Side chains at the interface of a minibinder and a bacterial amidase

A tryptophan on a surface loop marks this site on the target, a bacterial N-acetylmuramoyl-L-alanine amidase. Near it lie a second loop, carrying alanine, histidine and proline, and strands that present charged side chains. The structures and binding effects described here were computed, and however reasonable they seem, none was measured.

Target sequence: MMNHSKAVLWTVFGLLGWAFVAPTPSYAGQADVVGVEARKSSDATYRFSVTVSHADTGWDHYADAWQVIGPDGAVLGERILAHPHVNEQPFTRSLSGVGIPNGITSVTVRARDLVHGFGGQEIAIDLPEKIGDVATAP

Starting binder sequence: QSYYEMFAEKKQKYPESVQKKISAQFPEFMKIMEKMVKKMGGDSPAARKQVEGDIDSFMKWVAAQQ

Computed backbone of the complex, before any changes:
Amino acid sequence: MMNHSKAVLWTVFGLLGWAFVAPTPSYAGQADVVGVEARKSSDATYRFSVTVSHADTGWDHYADAWQVIGPDGAVLGERILAHPHVNEQPFTRSLSGVGIPNGITSVTVRARDLVHGFGGQEIAIDLPEKIGDVATAP
Amino acid sequence: QSYYEMFAEKKQKYPESVQKKISAQFPEFMKIMEKMVKKMGGDSPAARKQVEGDIDSFMKWVAAQQ
Repeated sequence: MMNHSKAVLWTVFGLLGWAFVAPTPSYAGQADVVGVEARKSSDATYRFSVTVSHADTGWDHYADAWQVIGPDGAVLGERILAHPHVNEQPFTRSLSGVGIPNGITSVTVRARDLVHGFGGQEIAIDLPEKIGDVATAP
Repeated sequence: QSYYEMFAEKKQKYPESVQKKISAQFPEFMKIMEKMVKKMGGDSPAARKQVEGDIDSFMKWVAAQQ
């Protein structure tokens, strides 16, 4: 009895579907982070102002969040984007009270759209060191 | 005041034709606001300020639709 049926099951990866890759970008495209401002609010909290560019078309396809990502890939903060911005591109939304553990000195910001998920332009930023200081990127 | 009451009060400041458009899109918007408040740890002064700003932005966007 041949065991090639087991090998076939192990080589079929339906889990790697298009959800992780956007093989056919639409003209709505992926959501790009095009600017980041970080202000240190307290010893371990920050305010982020993030500028996103995406060809929003309506409730079926718009940039719906941006995230602050730690060096280990942990989501340290998420700003839900509450509605489509069809005619207001690029646009900026802020999130206060983002907790970032001491010892983390740089984070990455990424944006999501409803159809393609992540995968657009991301921005890495070095965090401001003193309370009240502001860093910007690019 | 509840977030629903805040929304209703702000909607009343628009012309009736705009109010109808706002109401038509309210269920989708409110679902997102509830998700956002939950992610912020529930109702708080910070959550209320963000919700108020997002309501204003949403209504301006709806008012601009043709």

The 66-residue binder met the target with two helices. Helix 2, from Q25 to K39, ran past target W59, A82, I80 and E78. Helix 3, from Q50 to W61, faced target R79 and R93 on the strands and W59, A82, H83 and P84 in the loops. Each mutant was made from the best binder so far, called the current lead, and compared with it.

1. The first mutation was S to E at position 57, in helix 3, where serine hydrogen-bonded to target H83 and R93. It was predicted to impair binding severely. Glutamate formed a salt bridge with R93, and binder W61 gained a hydrogen bond to the backbone of target P84, but both of the serine's bonds disappeared. The longer side chain probably fitted this polar niche poorly.

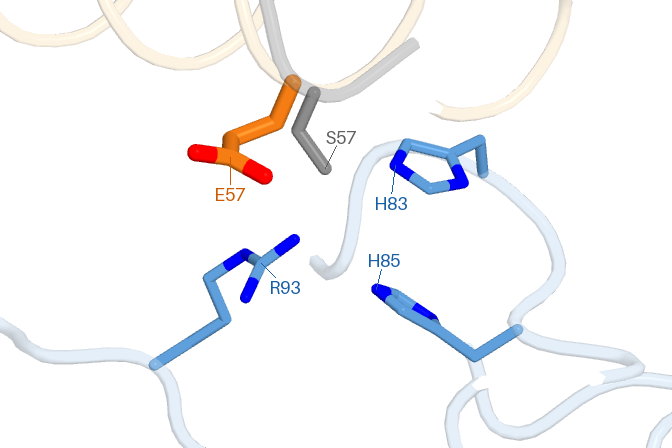
S to E at position 57, with the old side chain in gray, the new one in orange, and target H83, H85 and R93 in blue. Here and below, any dashes link polar atoms that lie close in one sampled model; the discussion ignores those that don't recur across predictions.

2. In helix 2, F to M at position 29 replaced a ring that rested on target A82. Predicted binding was essentially unchanged, and the starting design remained the current lead. Methionine reached both A82 and W59 of the target, suggesting that a flexible nonpolar chain could stand in for the ring.

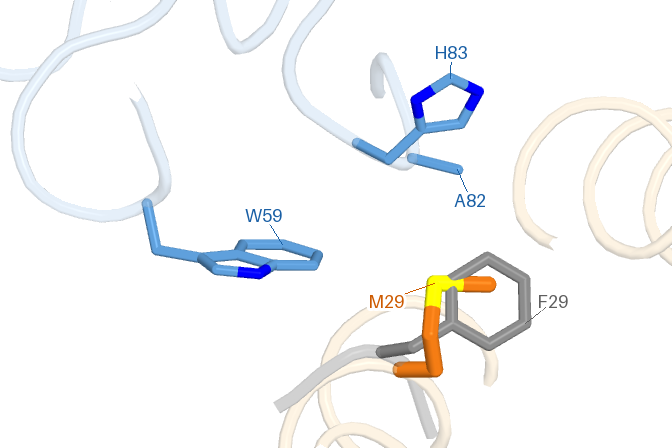
F to M at position 29, beside target W59, A82 and H83.

3. This mutant combined F to E at position 26 with F to I at position 29, both in helix 2. Binder F26 had no lasting target contact, while F29 touched target A82. The pair was superior by the score and became the current lead. E26 also stayed clear of the target, I29 kept the A82 contact, and binder D54 gained a salt bridge to target R93. This comparison could not assign the benefit to either mutation.

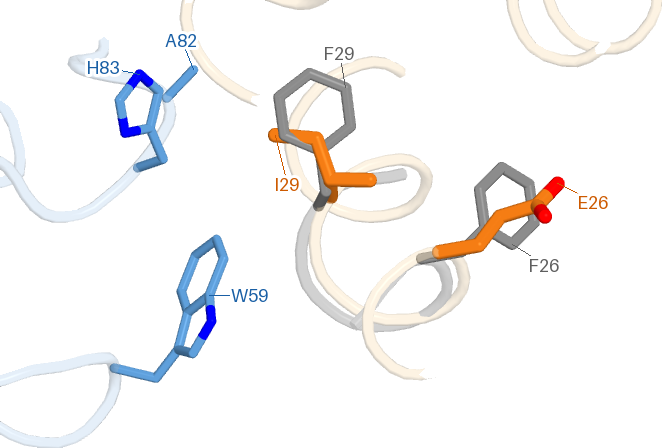
F to E at position 26 and F to I at position 29, with target W59, A82 and H83.

4. M to R at position 33, in helix 2, accompanied D to E at position 54, in helix 3. Both old residues lay against target A82, and the aspartate formed salt bridges with target R79 and R93. The mutant was far inferior by the score. It could not be placed reliably on the target, so no contacts were available to explain the loss.

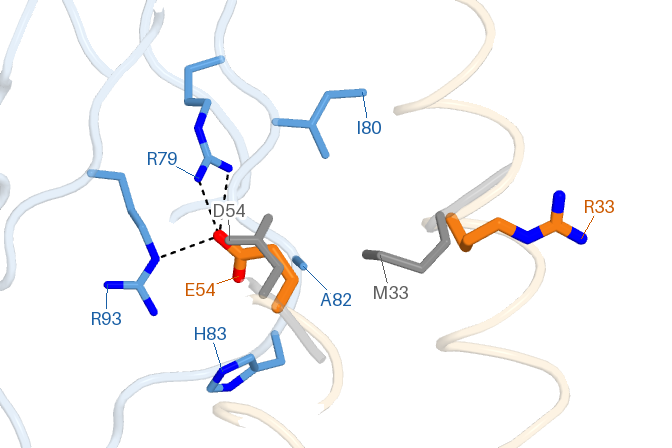
M to R at position 33 and D to E at position 54, near target R79, A82 and R93.

5. K to V at position 39 removed a helix 2 lysine that lay across target E78 and I80 and paired with the charge of E78. A large impairment of binding was predicted, and the binding orientation became uncertain. Short, uncharged valine presumably could supply neither the reach nor the salt bridge.

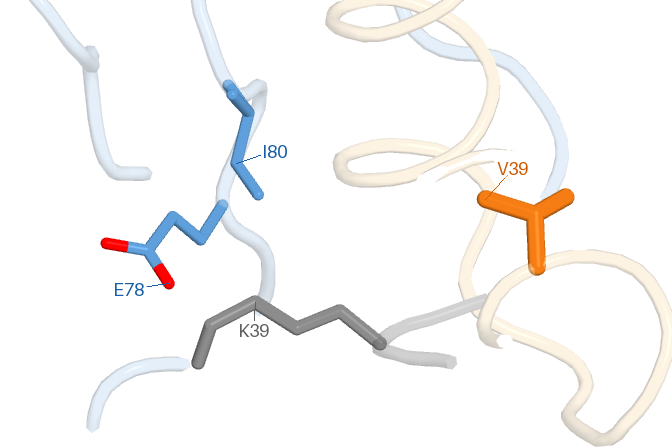
K to V at position 39, overlaid on the earlier design's pose beside target E78 and I80.

6. In helix 3, Q to E at position 50 put a charge on a residue that leaned against target R79. By the score, the result was far inferior. Glutamate made a salt bridge with R79 and binder M40 reached target L95, but binder K35 lost target I80 and binder F58 lost target W59. The new ion pair may have shifted the helices at the expense of packing elsewhere.

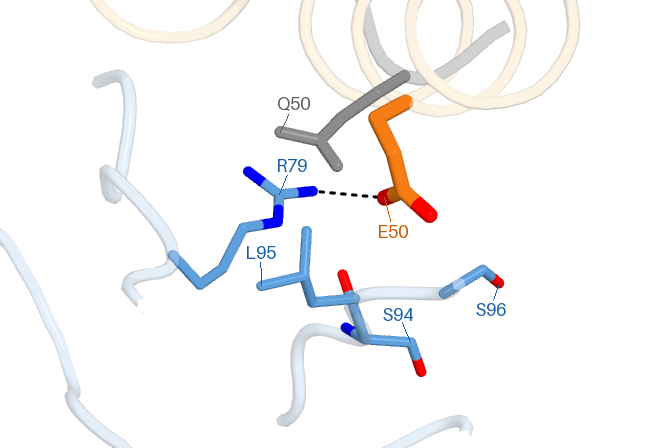
Q to E at position 50, with target R79, S94, L95 and S96.

7. E to W at position 28 and I to M at position 29 altered helix 2 neighbors that touched target W59 and A82, respectively. Together they were predicted to impair binding greatly. Each new residue kept the same partner, leaving the loss unexplained by contacts. Because methionine had been tolerated in mutant 2, the bulky tryptophan was the likelier cause, although it was not tested alone.

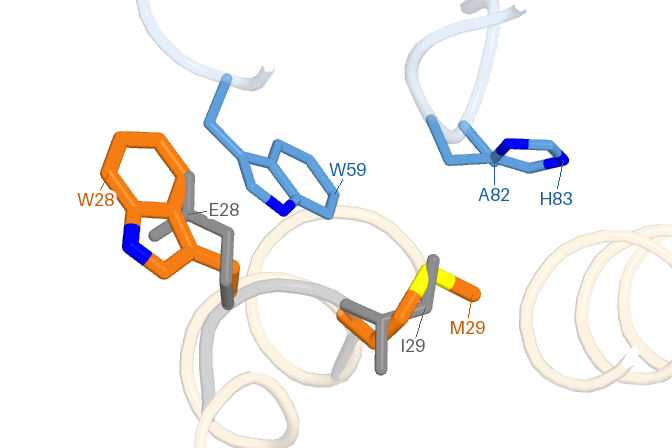
E to W at position 28 and I to M at position 29, near target W59, A82 and H83.

8. M to R at position 36, in helix 2, was paired with S to D at position 57. The methionine had covered target I80, and the serine had hydrogen-bonded to target H83 and R93. This combination was much inferior by the score and yielded no dependable model of the complex. A charge beside nonpolar I80, disruption of the serine's bonds, or both could have been responsible.

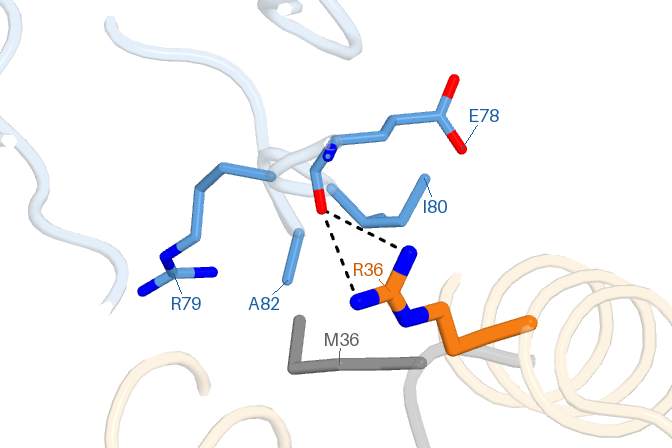
M to R at position 36, with target E78, R79, I80 and A82.

9. D to E at position 54 was next made alone, lengthening the residue that bridged target R79 and R93 and touched A82. The one extra methylene group was predicted to impair binding sharply. Glutamate retained R79 and A82 but lost R93. Binder M33 and Q50 also lost their packing, and binder F58 its backbone hydrogen bond to target H83. Evidently the length of the acid mattered here, since its charge was unchanged.

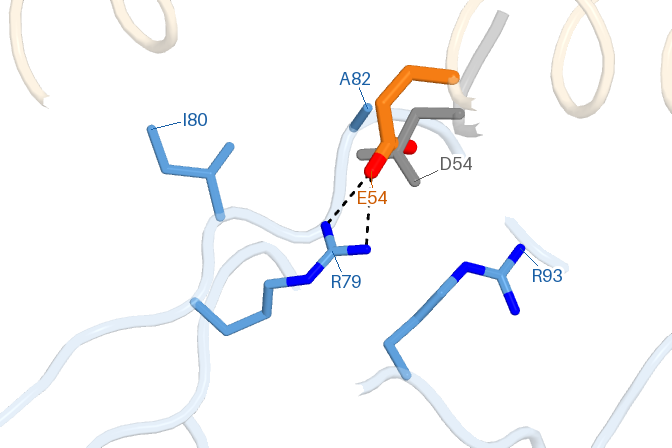
D to E at position 54, among target R79, I80, A82 and R93.

10. E to W at position 28 came with F to Y at position 58, in helix 3. Both old residues touched target W59, and F58 also met target H83 through packing and a backbone hydrogen bond. The score placed this mutant far below the current lead. Both new rings kept their packing partners, but the backbone bond vanished, as did the hydrogen bond from binder Q25 to W59, and packing along helix 2 was rearranged. Added bulk from either mutation may have crowded the target tryptophan.

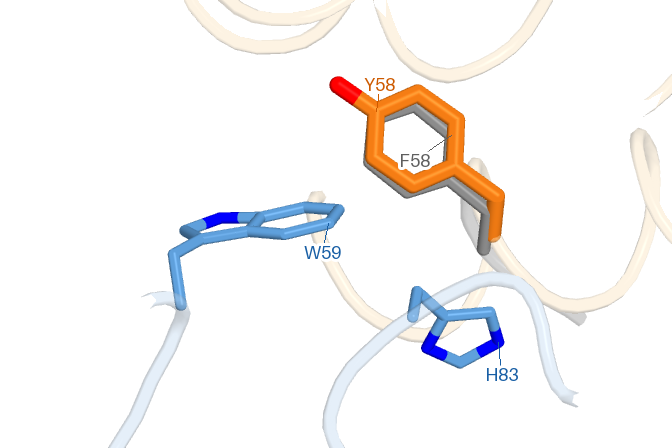
F to Y at position 58, beside target W59 and H83.

11. On its own, S to D at position 57 exchanged the hydroxyl that bonded to target H83 and R93 for a carboxylate. The mutant was plainly inferior by the score. Aspartate formed a salt bridge with R93 but no bond to H83. Binder F58 and W61 both lost target W59, and F58 lost its backbone bond to H83. As with glutamate, an ion pair seemed a poor substitute for serine's hydrogen bonds.

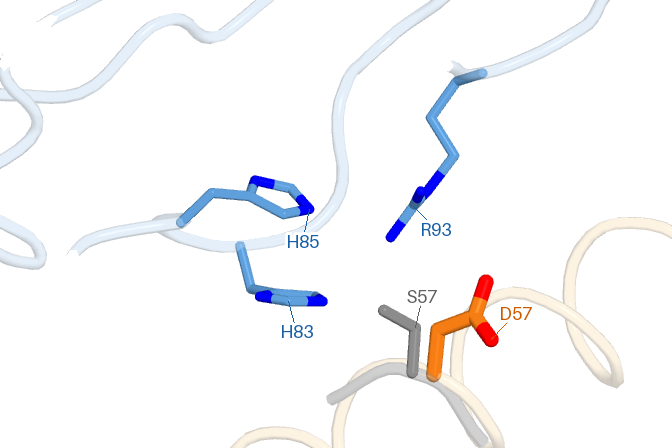
S to D at position 57, with target H83, H85 and R93.

12. Q to W at position 25 and K to H at position 39 changed both ends of the helix 2 contact surface. The glutamine had hydrogen-bonded to target W59, and the lysine had engaged target E78 and I80. Binding was predicted to be badly impaired, and no trustworthy arrangement emerged. Either polar contact could have been lost, since tryptophan lacks the amide and histidine is shorter than lysine and mostly neutral.

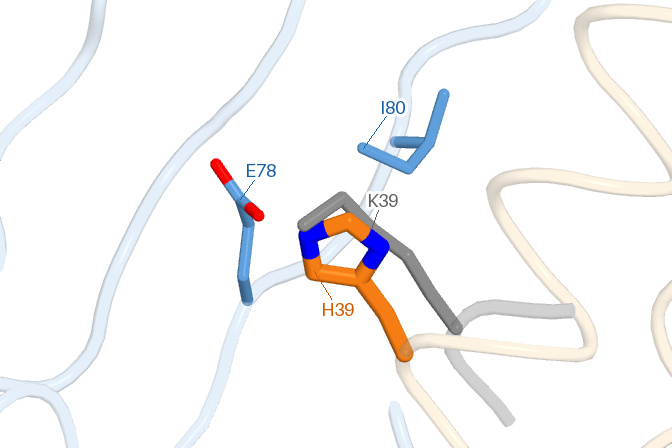
K to H at position 39, beside target E78 and I80.

13. D to I at position 54 was combined with F to Y at position 58, replacing the partner of target R79 and R93 and the ring against target W59 and H83. The mutant proved far inferior by the score, and its placement was unresolved. Isoleucine cannot form salt bridges, which offered a likely reason, though the tyrosine may have contributed.

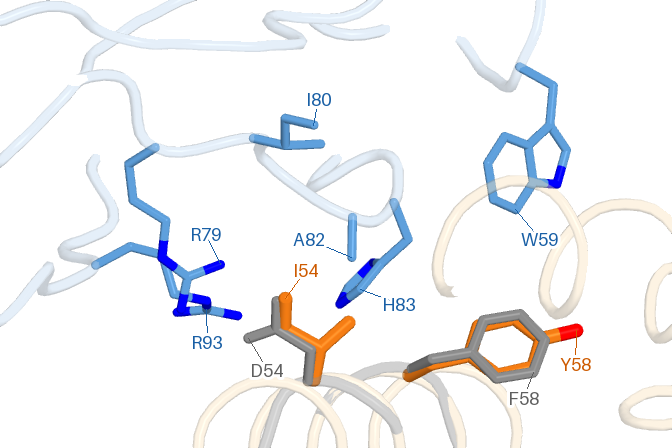
D to I at position 54 and F to Y at position 58, overlaid on the earlier design's pose near target W59, R79, H83 and R93.

14. E to I at position 28 and M to H at position 33 replaced residues resting on target W59 and A82, respectively. The pair was predicted to impair binding. Isoleucine still met W59, whereas histidine only grazed A82. A polar ring may have suited position 33 poorly, but the two effects could not be separated.

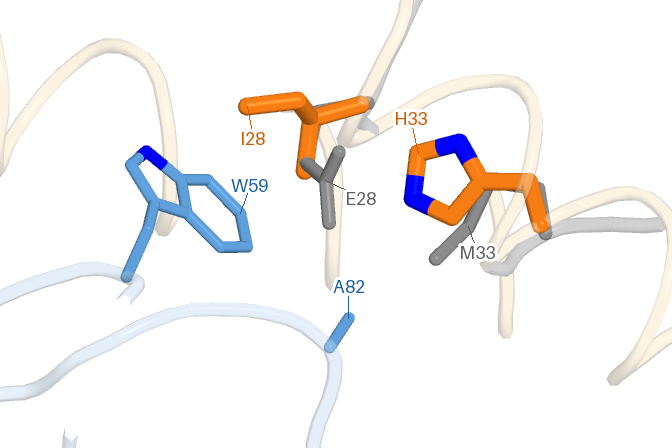
E to I at position 28 and M to H at position 33, with target W59 and A82.

15. I to M at position 32, in helix 2, joined D to I at position 54. Binder I32 had touched target W59 and A82, while D54 had paired with target R79 and R93. Predicted binding was greatly impaired, with no well-defined complex. As in mutant 13, removing the acid from between two arginines was a plausible cause, and the methionine's effect remained unknown.

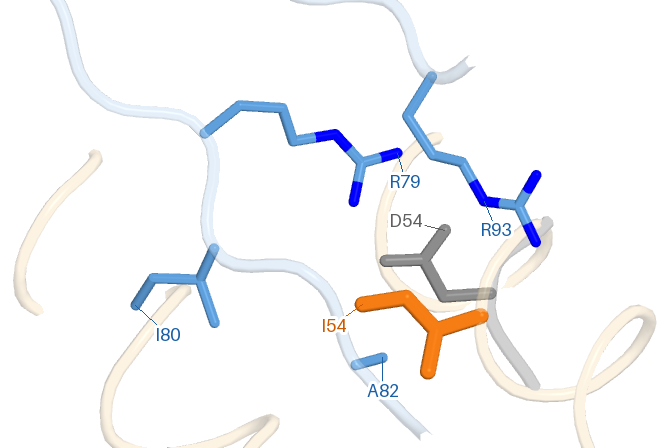
D to I at position 54, overlaid on the earlier design's pose among target R79, I80, A82 and R93.

16. M to I at position 33 put a shorter, branched side chain where methionine had touched target A82. It was predicted to improve binding, and this mutant became the current lead. Isoleucine made no persistent target contact, but binder W61 gained packing against target V86. The benefit was probably indirect, perhaps through a change in how the helices settled against the loop.

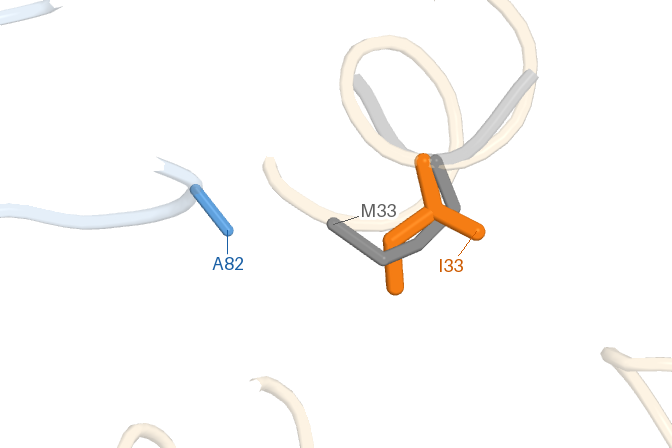
M to I at position 33, near target A82.

17. I to F at position 29 restored the original ring where isoleucine, in the current lead, lay against target W59. The two designs were about level by the score, so isoleucine stayed. Phenylalanine touched target W59, A82 and H83, yet the wider contact brought no advantage. This hinted that position 26 had mattered more in mutant 3, although the background now differed.

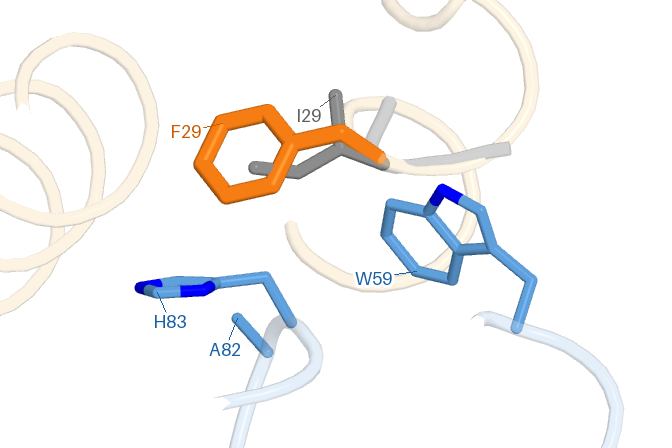
I to F at position 29, with target W59, A82 and H83.

18. I to N at position 32 placed an amide where a nonpolar side chain had touched target W59 and A82. The mutant was superior by the score and became the current lead. Asparagine stayed against A82 and hydrogen-bonded to its backbone and to target Y62, while binder Q25 added packing on W59. Satisfying polar groups that isoleucine could not bond with probably outweighed the lost contact with the tryptophan.

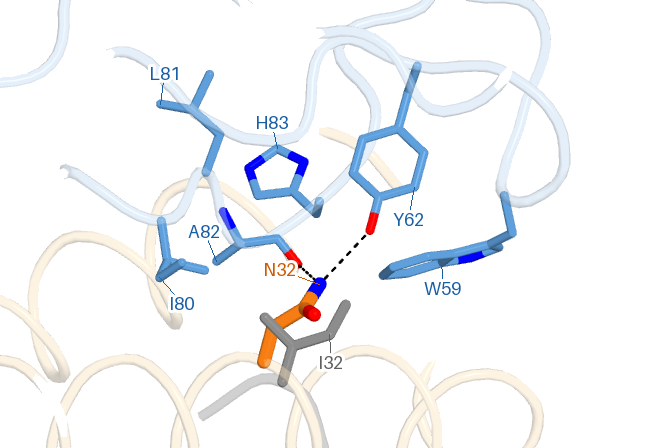
I to N at position 32, surrounded by target residues including W59, Y62 and A82.

Mutant 18 was the best design overall and was far superior to the start by the score. It carried F to E at position 26, F to I at position 29, I to N at position 32 and M to I at position 33, and its interface was predicted with confidence.

Final binder sequence: QSYYEMFAEKKQKYPESVQKKISAQEPEIMKNIEKMVKKMGGDSPAARKQVEGDIDSFMKWVAAQQ

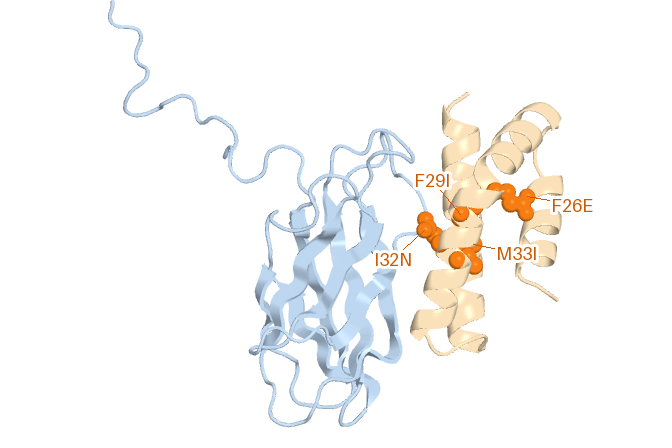
The final complex, with the target in pale blue, the binder in pale orange, and the side chains that differ from the start as orange spheres.

For this target, the predictions favored closely fitted polar contacts flanked by packing. On binder helix 3, they favored aspartate at position 54 to bridge target R79 and R93, serine at 57 to bond with target H83 and R93, and neutral glutamine at 50 against R79. Aromatic residues covered the loops, with binder F58 on target W59 and H83, and binder W61, which was never varied, along target H83, P84, V86 and E88.

On helix 2, the predictions favored asparagine at position 32 for target Y62 and the A82 backbone, and lysine at 39 for target E78. Binder K35 and M36 covered target I80, while binder Q25 and E28 bordered target W59. Position 29 accepted several nonpolar side chains, and position 33 did best with isoleucine despite its lack of steady target contact. The predictions argued against acids at 50 or 57, a longer acid at 54 and valine at 39. Less certainly, because they appeared only in double mutants, tryptophan at 28 and isoleucine at 54 were also disfavored.